Scientist: The target is a bacterial excisionase, with this sequence: MESTKRGPAKYLPGTNIQALERNIWAKGIEIATPRGKNTKWKIQDLGEIIGASEGKETKYMRVECSQGVIHGHPISKAEFTKLMKRVL

The starting binder is an antibody Fv: VH: QVQLVQSGAEVKKPGASVKVSCKGSGYNFKKDFIHWVRQAPGQRLEWIGEIFPKVRLTYYNQKFKGRVTLTVDISASTAYMELSSLRSEDTAVYYCARLLDGGDIDEEDVVWGQGTLVTVSS VL: DVVMTQSPLSLPVTPGEPASISCRSSQSLLDSDGNNGLNWYLQKPGQSPQLLIYGASNRASGVPDRFSGSGSGTDFTLKISRVEAEDVGVYYCMQYYEDPPTFGQGTKVEIK

Modelled complex:
């Protein structure tokens, strides 16, 4: 079974993804987005491994909200560090 | 130019605390991590922790958790490392640094302070 | 923690001769993009560390061509093609792929 890196998200089995997304939306760090004024991004270090990004376990997530719809992805430590430089 | 300038050498007794300062200039101080690293005589370099000033996000090496506190004064562009309950094995040169940390890194952004010798003796 | 093991720990060299320093990590430092979270530093006597090589193989700005880094995964090498007197000091590898960042023991390069 080859690892194809599925886009932004691979969660551990049994993960309550919606609960993570809502927590990050409530408590996460808001960052500037590259895509436009109507999309808000928040990131968070969740303190425990919640899935994988780019083939490596991660404890980091980004949540996007566009027009009231919230969607999250696990992100790498490198991406988290990069995005921290965009904190609002 | 990007610079990190640290406070001067300290001599402390066991059980005391020390607070080392690190003033950054030449870059956006509040939007980059400051790392702390130490080097005891004849020993390898050892990472202590890091702080992101704008939101005061801190990470500590578990070895030091409970004894080290990283803080910042953004208006002074200054980071601080406080180490408590000092022991003789804490004698070391303490550095602040901007390090490559896996993000979108420019190697020109890597800079170390000059070091602060902390001596712990009876 | 990721253990970084350098060899040799002491490296006396004759000026003009090559030098080679090995660094081995207890786990792979290679990310999915093919980048290694591995740096080399030189600490000259009485100075703070200075960056020589980042990402295992990229020379930092201002570092002479005689320095080169190679390797991937767990095994890395720093080479100095022709050692000069100004190259004396302690060389460290550092990994930043896993938390906490960790350093090798250092390799003391000195003129014999």
């Amino acid at each position: 079974m080859e690892s194809t890196k599925r886009g932004p998200a691979k969660y551990l089995p049994g993960t309550n993804i919606q609960a993570l997304e809502r927590n990050i939306w409530a408590k996460g760090i808001e960052i500037a987005t590259p895509r436009g004024k109507n999309t808000k991004w928040k990131i968070q270090d969740l303190g425990e491994i919640i899935g994988a990004s780019e083939g490596k376990e991660t404890k980091y997530m980004r949540v996007e909200c566009s027009q009231g719809v919230i969607h999250g992805h696990p992100i790498s430590k490198a991406e988290f560090t990069k995005l921290m430089k965009r904190v609002l | 130019q990007v610079q990190l300038v640290q406070s001067g050498a300290e001599v402390k007794k066991p059980g005391a605390s020390v607070k080392v300062s690190c003033k950054g200039s030449g870059y956006n101080f509040k939007k980059d991590f400051i790392h702390w690293v130490r080097q005891a005589p004849g020993q390898r370099l050892e990472w202590i922790g890091e702080i992101f000033p704008k939101v005061r996000l801190t990470y500590y090496n578990q070895k030091f958790k409970g004894r080290v506190t990283l803080t910042v004064d953004i208006s002074a562009s200054t980071a601080y490392m406080e180490l408590s309950s000092l022991r003789s094995e804490d004698t070391a040169v303490y550095y602040c640094a901007r390090l490559l940390d896996g993000g979108d890194i420019d190697e020109e952004d890597v800079v170390w302070g000059q070091g602060t010798l902390v001596t712990v003796s009876s | 923690d990721v253990v970084m093991t350098q060899s040799p720990l002491s490296l006396p060299v004759t000026p003009g001769e090559p030098a080679s320093i090995s660094c081995r990590s207890s786990q792979s430092l290679l990310d999915s993009d093919g980048n290694n979270g591995l740096n080399w530093y030189l600490q000259k006597p009485g100075q703070s560390p200075q960056l020589l090589i980042y990402g295992a193989s990229n020379r930092a700005s201002g570092v002479p061509d005689r320095f080169s880094g190679s390797g991937s995964g767990t095994d890395f090498t720093l080479k100095i093609s022709r050692v000069e007197a100004e190259d004396v000091g302690v060389y460290y590898c550092m990994q930043y792929y896993e938390d906490p960042p960790t350093f090798g023991q250092g390799t003391k390069v000195e003129i014999k």

Where does it sit?

Colleague: On the target's helix from K77 to R86, the V87 and L88 that follow, and nearby target residues such as D45 and K56. Numbering is sequential along each chain, with no antibody scheme. All structures here, and the binding outcomes drawn from them, are computed rather than measured.

Scientist: Heavy L57, in CDR-H2, rests against target F80 and M84. How would a binder carrying L57V fare?

Colleague: Likely worse than the parent sequence, meaning the best design so far, so leucine stays. No reliable pose emerges to explain it, though valine may be too short to reach that hydrophobic patch.

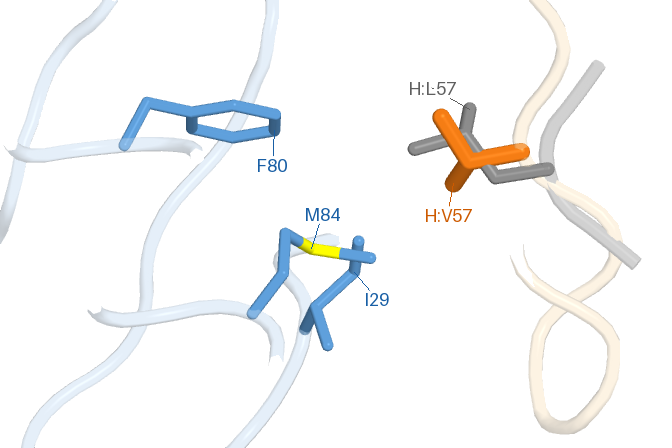
Heavy L57V with target I29, F80 and M84, showing the old side chain in gray, the new in orange and target residues in blue. In every panel, a dashed line is a polar contact in that particular model; a bond that most other predictions lack is treated as absent in the text.

Scientist: Heavy F33, in CDR-H1, lies against target T81. What does F33W do to affinity?

Colleague: It is predicted to raise it, and the edit joins the parent sequence. Tryptophan keeps that contact, reaches target M84 and hydrogen-bonds to the backbone of target T81. Its larger ring and its NH donor probably both help.

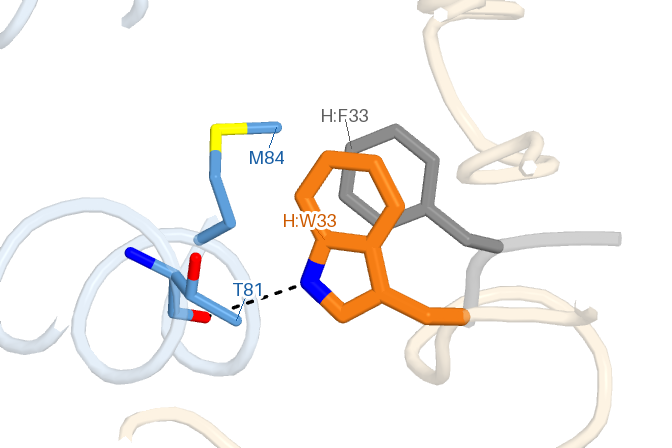
Heavy F33W with target T81 and M84.

Scientist: Heavy F52, in CDR-H2, touches target M84, K85 and V87. Can I order F52D without losing binding?

Colleague: No, predicted binding drops sharply. The pose is uncertain, but a short, charged side chain is presumably costly to bury against methionine and valine.

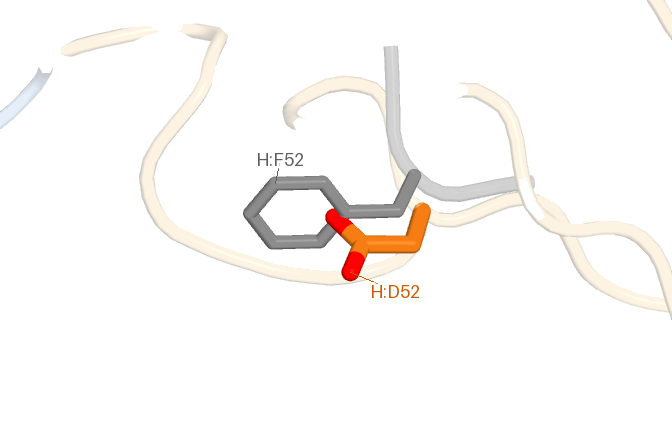
Heavy F52D, with the old binder laid onto the new pose and no target residue near enough to draw.

Scientist: Were that same phenylalanine changed by heavy F52L, how would the design compare?

Colleague: Likely far worse than the parent sequence. Leucine retains only target M84. Heavy K31 loses its hold on target V87, although heavy K54 and V55 pick up contacts there. Hydrophobicity alone seems insufficient without the broad ring.

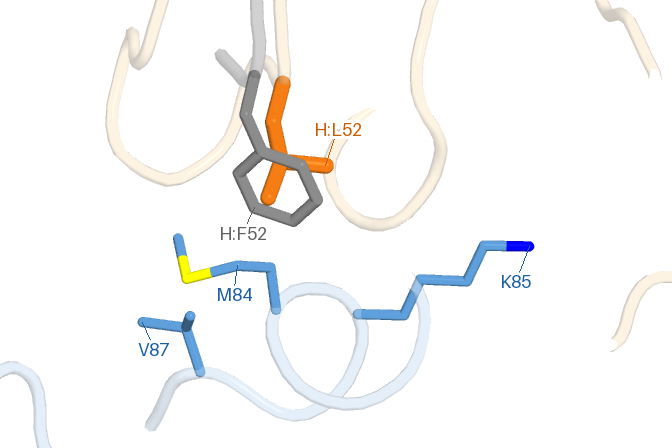
Heavy F52L with target M84, K85 and V87.

Scientist: Heavy D104, in CDR-H3, forms a salt bridge with target K82. How does D104V affect affinity?

Colleague: Predicted affinity holds steady, and the parent sequence keeps aspartate. Valine makes no lasting target contact, so the bridge apparently adds little, as often happens when water competes for the charges.

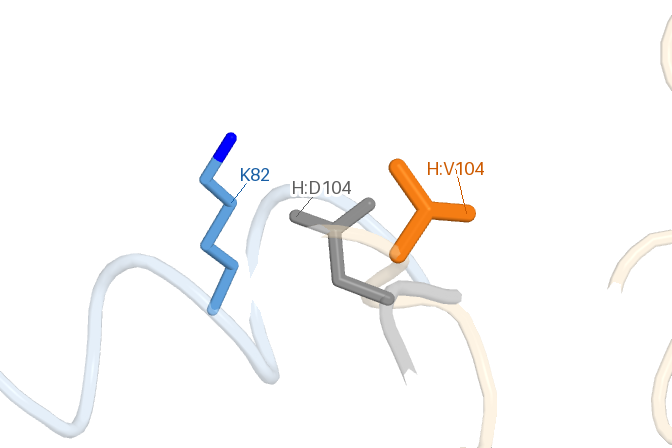
Heavy D104V with target K82.

Scientist: Heavy V55, in CDR-H2, only grazes target I29, M84 and V87. Is V55F safe to order?

Colleague: Yes, binding is expected to improve, and the edit is carried forward. Phenylalanine settles against those same residues, probably filling hydrophobic space that valine leaves open. The pose also shifts: heavy E50 forms a salt bridge with target K77, heavy Y59 meets that lysine, and heavy W33 reaches target K85. Meanwhile heavy K31 loses its hydrogen bond to target V87, heavy F52 leaves target K85, and heavy L57 leaves target M84. The gain may therefore be more than local.

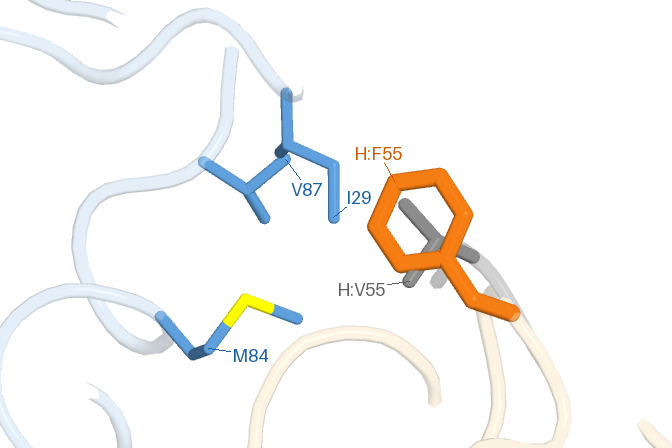
Heavy V55F with target I29, M84 and V87.

Scientist: Heavy F52 now lies against target M84 and V87. How would F52T fare?

Colleague: Likely far worse than the parent sequence. There is no dependable pose to inspect, but small, polar threonine probably cannot cover what the ring covers, even with heavy F55 nearby.

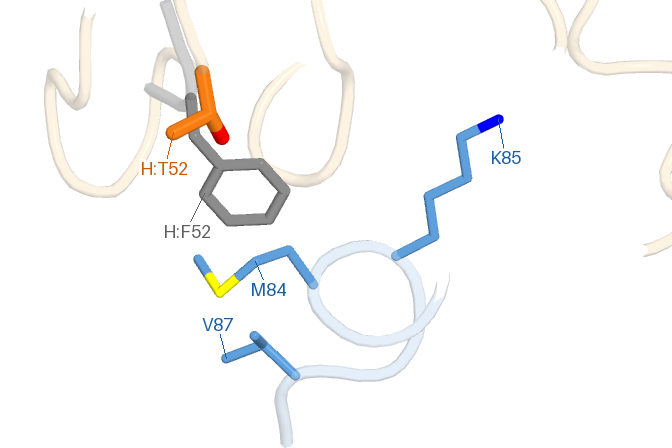
Heavy F52T with target M84, K85 and V87.

Scientist: Light D99, in CDR-L3, rests against target K77 in a salt bridge. What does D99R do to affinity?

Colleague: It lowers predicted affinity greatly. Arginine hydrogen-bonds to target Y60 and T81, but puts a positive charge against target K77, which loses its contacts with heavy E50 and Y59. Repulsion plausibly outweighs the new bonds and some added CDR-H3 contacts.

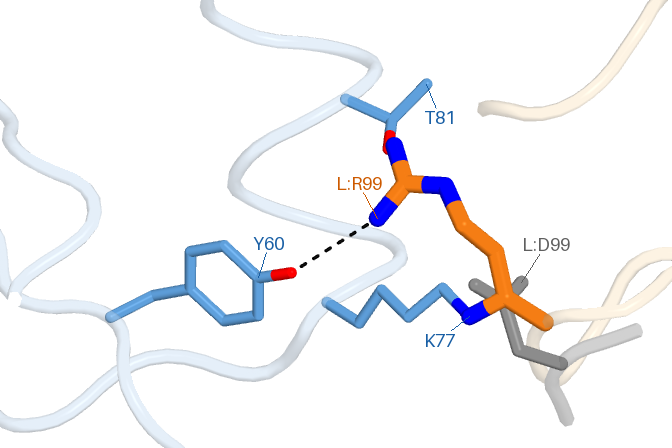
Light D99R with target Y60, K77 and T81.

Scientist: Heavy D32, in CDR-H1, makes a salt bridge with target K85. Can I order D32Y without worry?

Colleague: No, expect a large loss of binding. Tyrosine finds no stable partner, and heavy W33 also loses target K85. New contacts from heavy K31, D101 and D104 do not compensate, which suggests this charge pair matters.

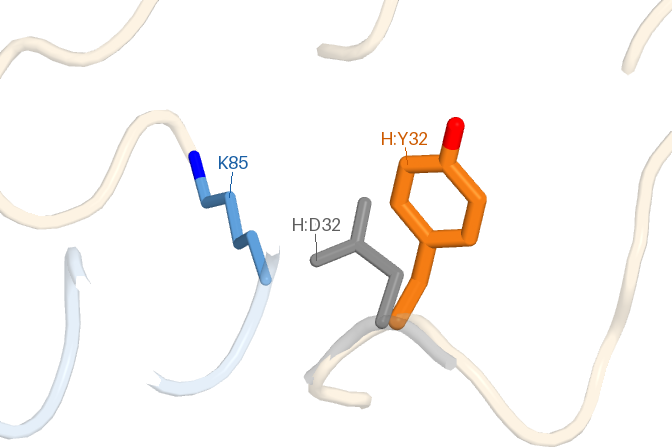
Heavy D32Y with target K85.

Scientist: Heavy Y59, in CDR-H2, hydrogen-bonds to target D45 and leans on target Y60, K77 and F80. How would a design with Y59N compare?

Colleague: Likely worse than the parent sequence. Asparagine keeps only target K77. It can form hydrogen bonds, but seems too short to reach target D45 or the aromatic residues.

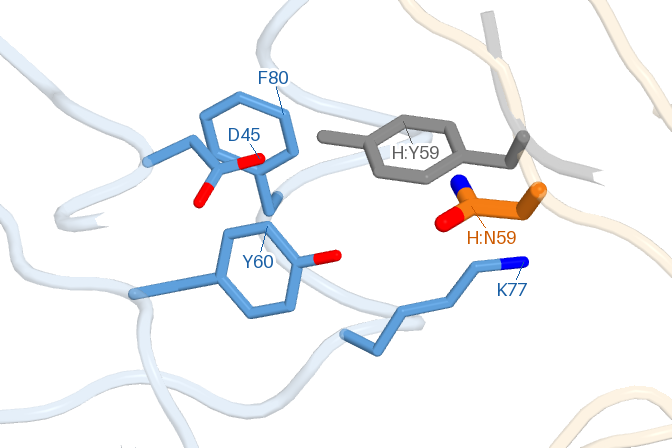
Heavy Y59N with target D45, Y60, K77 and F80.

Scientist: Light P101, in CDR-L3, has no consistent target contact. What happens to affinity with P101Y?

Colleague: It is predicted to rise, and the edit enters the parent sequence. Tyrosine only brushes target K77 and T81, which hardly explains the gain. Elsewhere, heavy W33 trades target K85 for F80, heavy L100 meets target K82, and heavy D101 forms a salt bridge with that lysine, while light S32 loses a hydrogen bond to target E54. The benefit may be indirect, through the seating of neighboring loops.

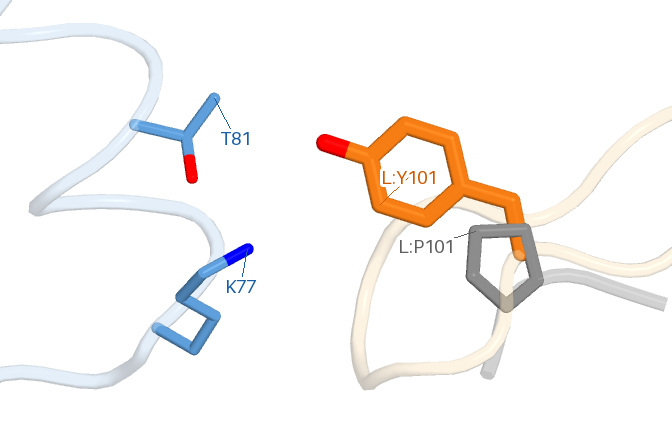
Light P101Y with target K77 and T81.

Scientist: Heavy Y59 still engages target D45, Y60, K77 and F80. Could I order Y59V and keep binding?

Colleague: No, binding likely drops. Valine touches only target K77, while heavy W33 loses target F80 and heavy I105 loses target R86. The missing ring and hydroxyl are the probable cause.

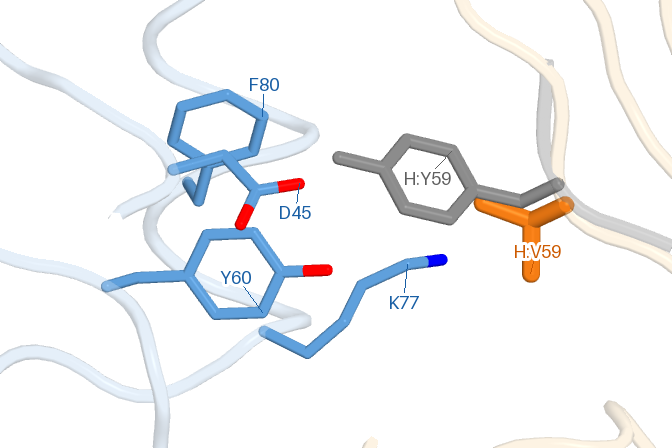
Heavy Y59V with target D45, Y60, K77 and F80.

Scientist: Heavy D109, in CDR-H3, makes no lasting contact with the target. How would D109P fare?

Colleague: Likely on par with the parent sequence, which stays unchanged. Proline does not engage the target either. Heavy R98 ends up near the similarly charged target K85, apparently at little cost.

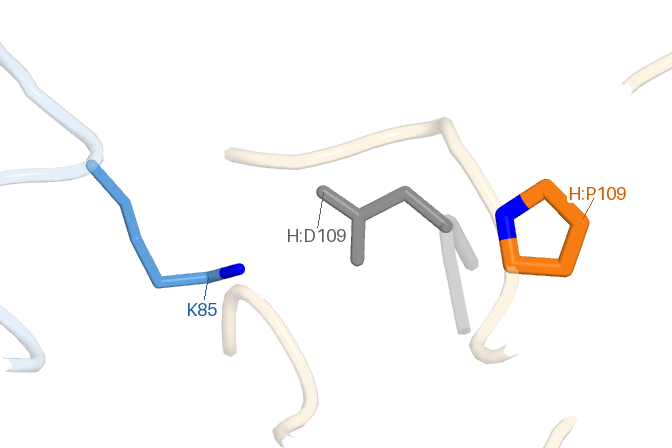
Heavy D109P with target K85.

Scientist: Back at heavy Y59, with its bond to target D45 and its ring against target Y60, K77 and F80, what does Y59W do?

Colleague: It lowers predicted affinity. Tryptophan keeps the ring contacts, but hydrogen-bonds to target Y60 instead of D45, and heavy W33 and L57 both lose target F80. Taken with asparagine and valine, this suggests the position needs tyrosine's particular size and hydroxyl.

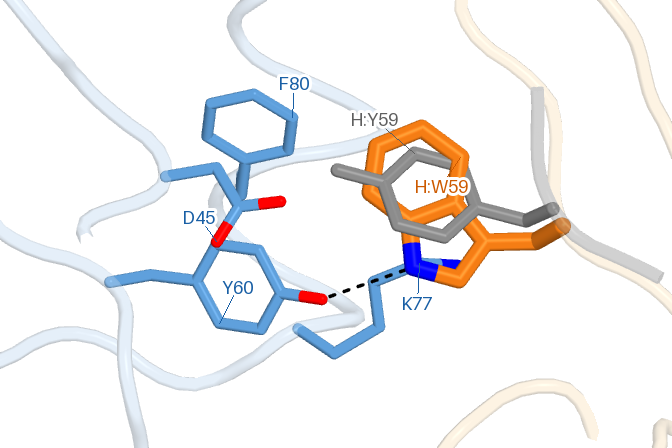
Heavy Y59W with target D45, Y60, K77 and F80.

Scientist: Heavy D109 still lacks a regular target partner. Can I order D109G without losing binding?

Colleague: Yes, predicted binding holds steady, though the edit is not adopted. Glycine makes no stable contact either, so this position probably contributes little to the interface.

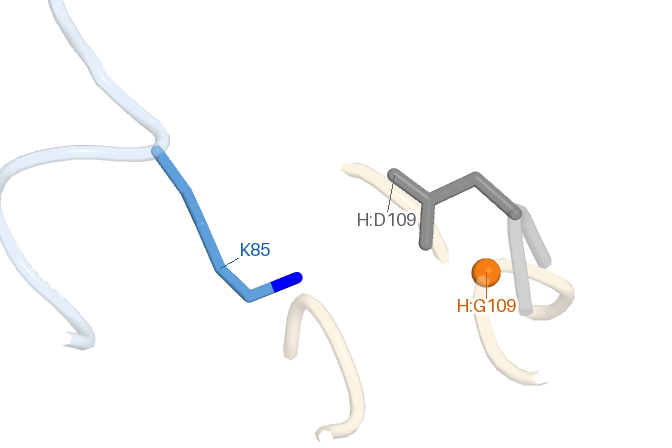
Heavy D109G with target K85.

Scientist: Light D99 still has its salt bridge with target K77. Were the binder to carry D99T, how would it do?

Colleague: Likely about as well as the parent sequence, which keeps aspartate. Threonine stays against target K77 without the bridge, and light Y101 gains a hydrogen bond to that lysine, perhaps compensating. A neutral residue seems tolerable where arginine is not, though the arginine design lacks light Y101.

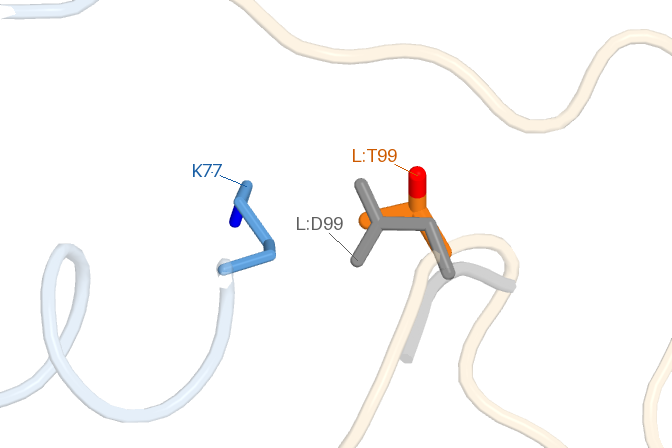
Light D99T with target K77.

Scientist: Which design is best overall?

Colleague: The one carrying heavy F33W, heavy V55F and light P101Y. It is predicted to bind far better than the start, with a confidently modelled interface. Its sequence is: VH: QVQLVQSGAEVKKPGASVKVSCKGSGYNFKKDWIHWVRQAPGQRLEWIGEIFPKFRLTYYNQKFKGRVTLTVDISASTAYMELSSLRSEDTAVYYCARLLDGGDIDEEDVVWGQGTLVTVSS VL: DVVMTQSPLSLPVTPGEPASISCRSSQSLLDSDGNNGLNWYLQKPGQSPQLLIYGASNRASGVPDRFSGSGSGTDFTLKISRVEAEDVGVYYCMQYYEDPYTFGQGTKVEIK

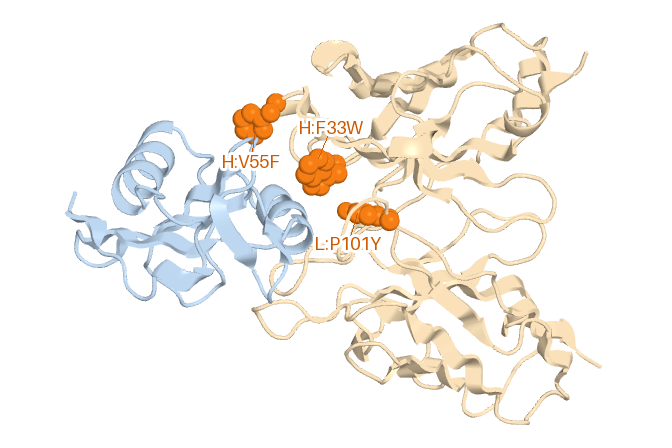
The whole final complex, with the target pale blue, the binder pale orange and side chains that differ from the start as orange spheres.

Scientist: So what does this target want from a binder?

Colleague: The predictions favor large aromatic side chains along the target's helix and its hydrophobic neighbors. That means tryptophan at heavy 33 against target F80, T81 and M84, and phenylalanines at heavy 52 and 55 against target M84 and V87, the latter also reaching target I29. They prefer leucine to valine at heavy 57, tyrosine at heavy 59 to span target D45 and F80, and tyrosine at light 101, probably as indirect support.

Among the charges, they favor aspartate at heavy 32 facing target K85, and aspartate or threonine at light 99 facing target K77. Heavy 104 and 109 tolerate the uncharged replacements tried. Above all, the predictions argue against removing the ring at heavy 52, giving up the salt bridge at heavy 32, or placing a positive charge beside target K77.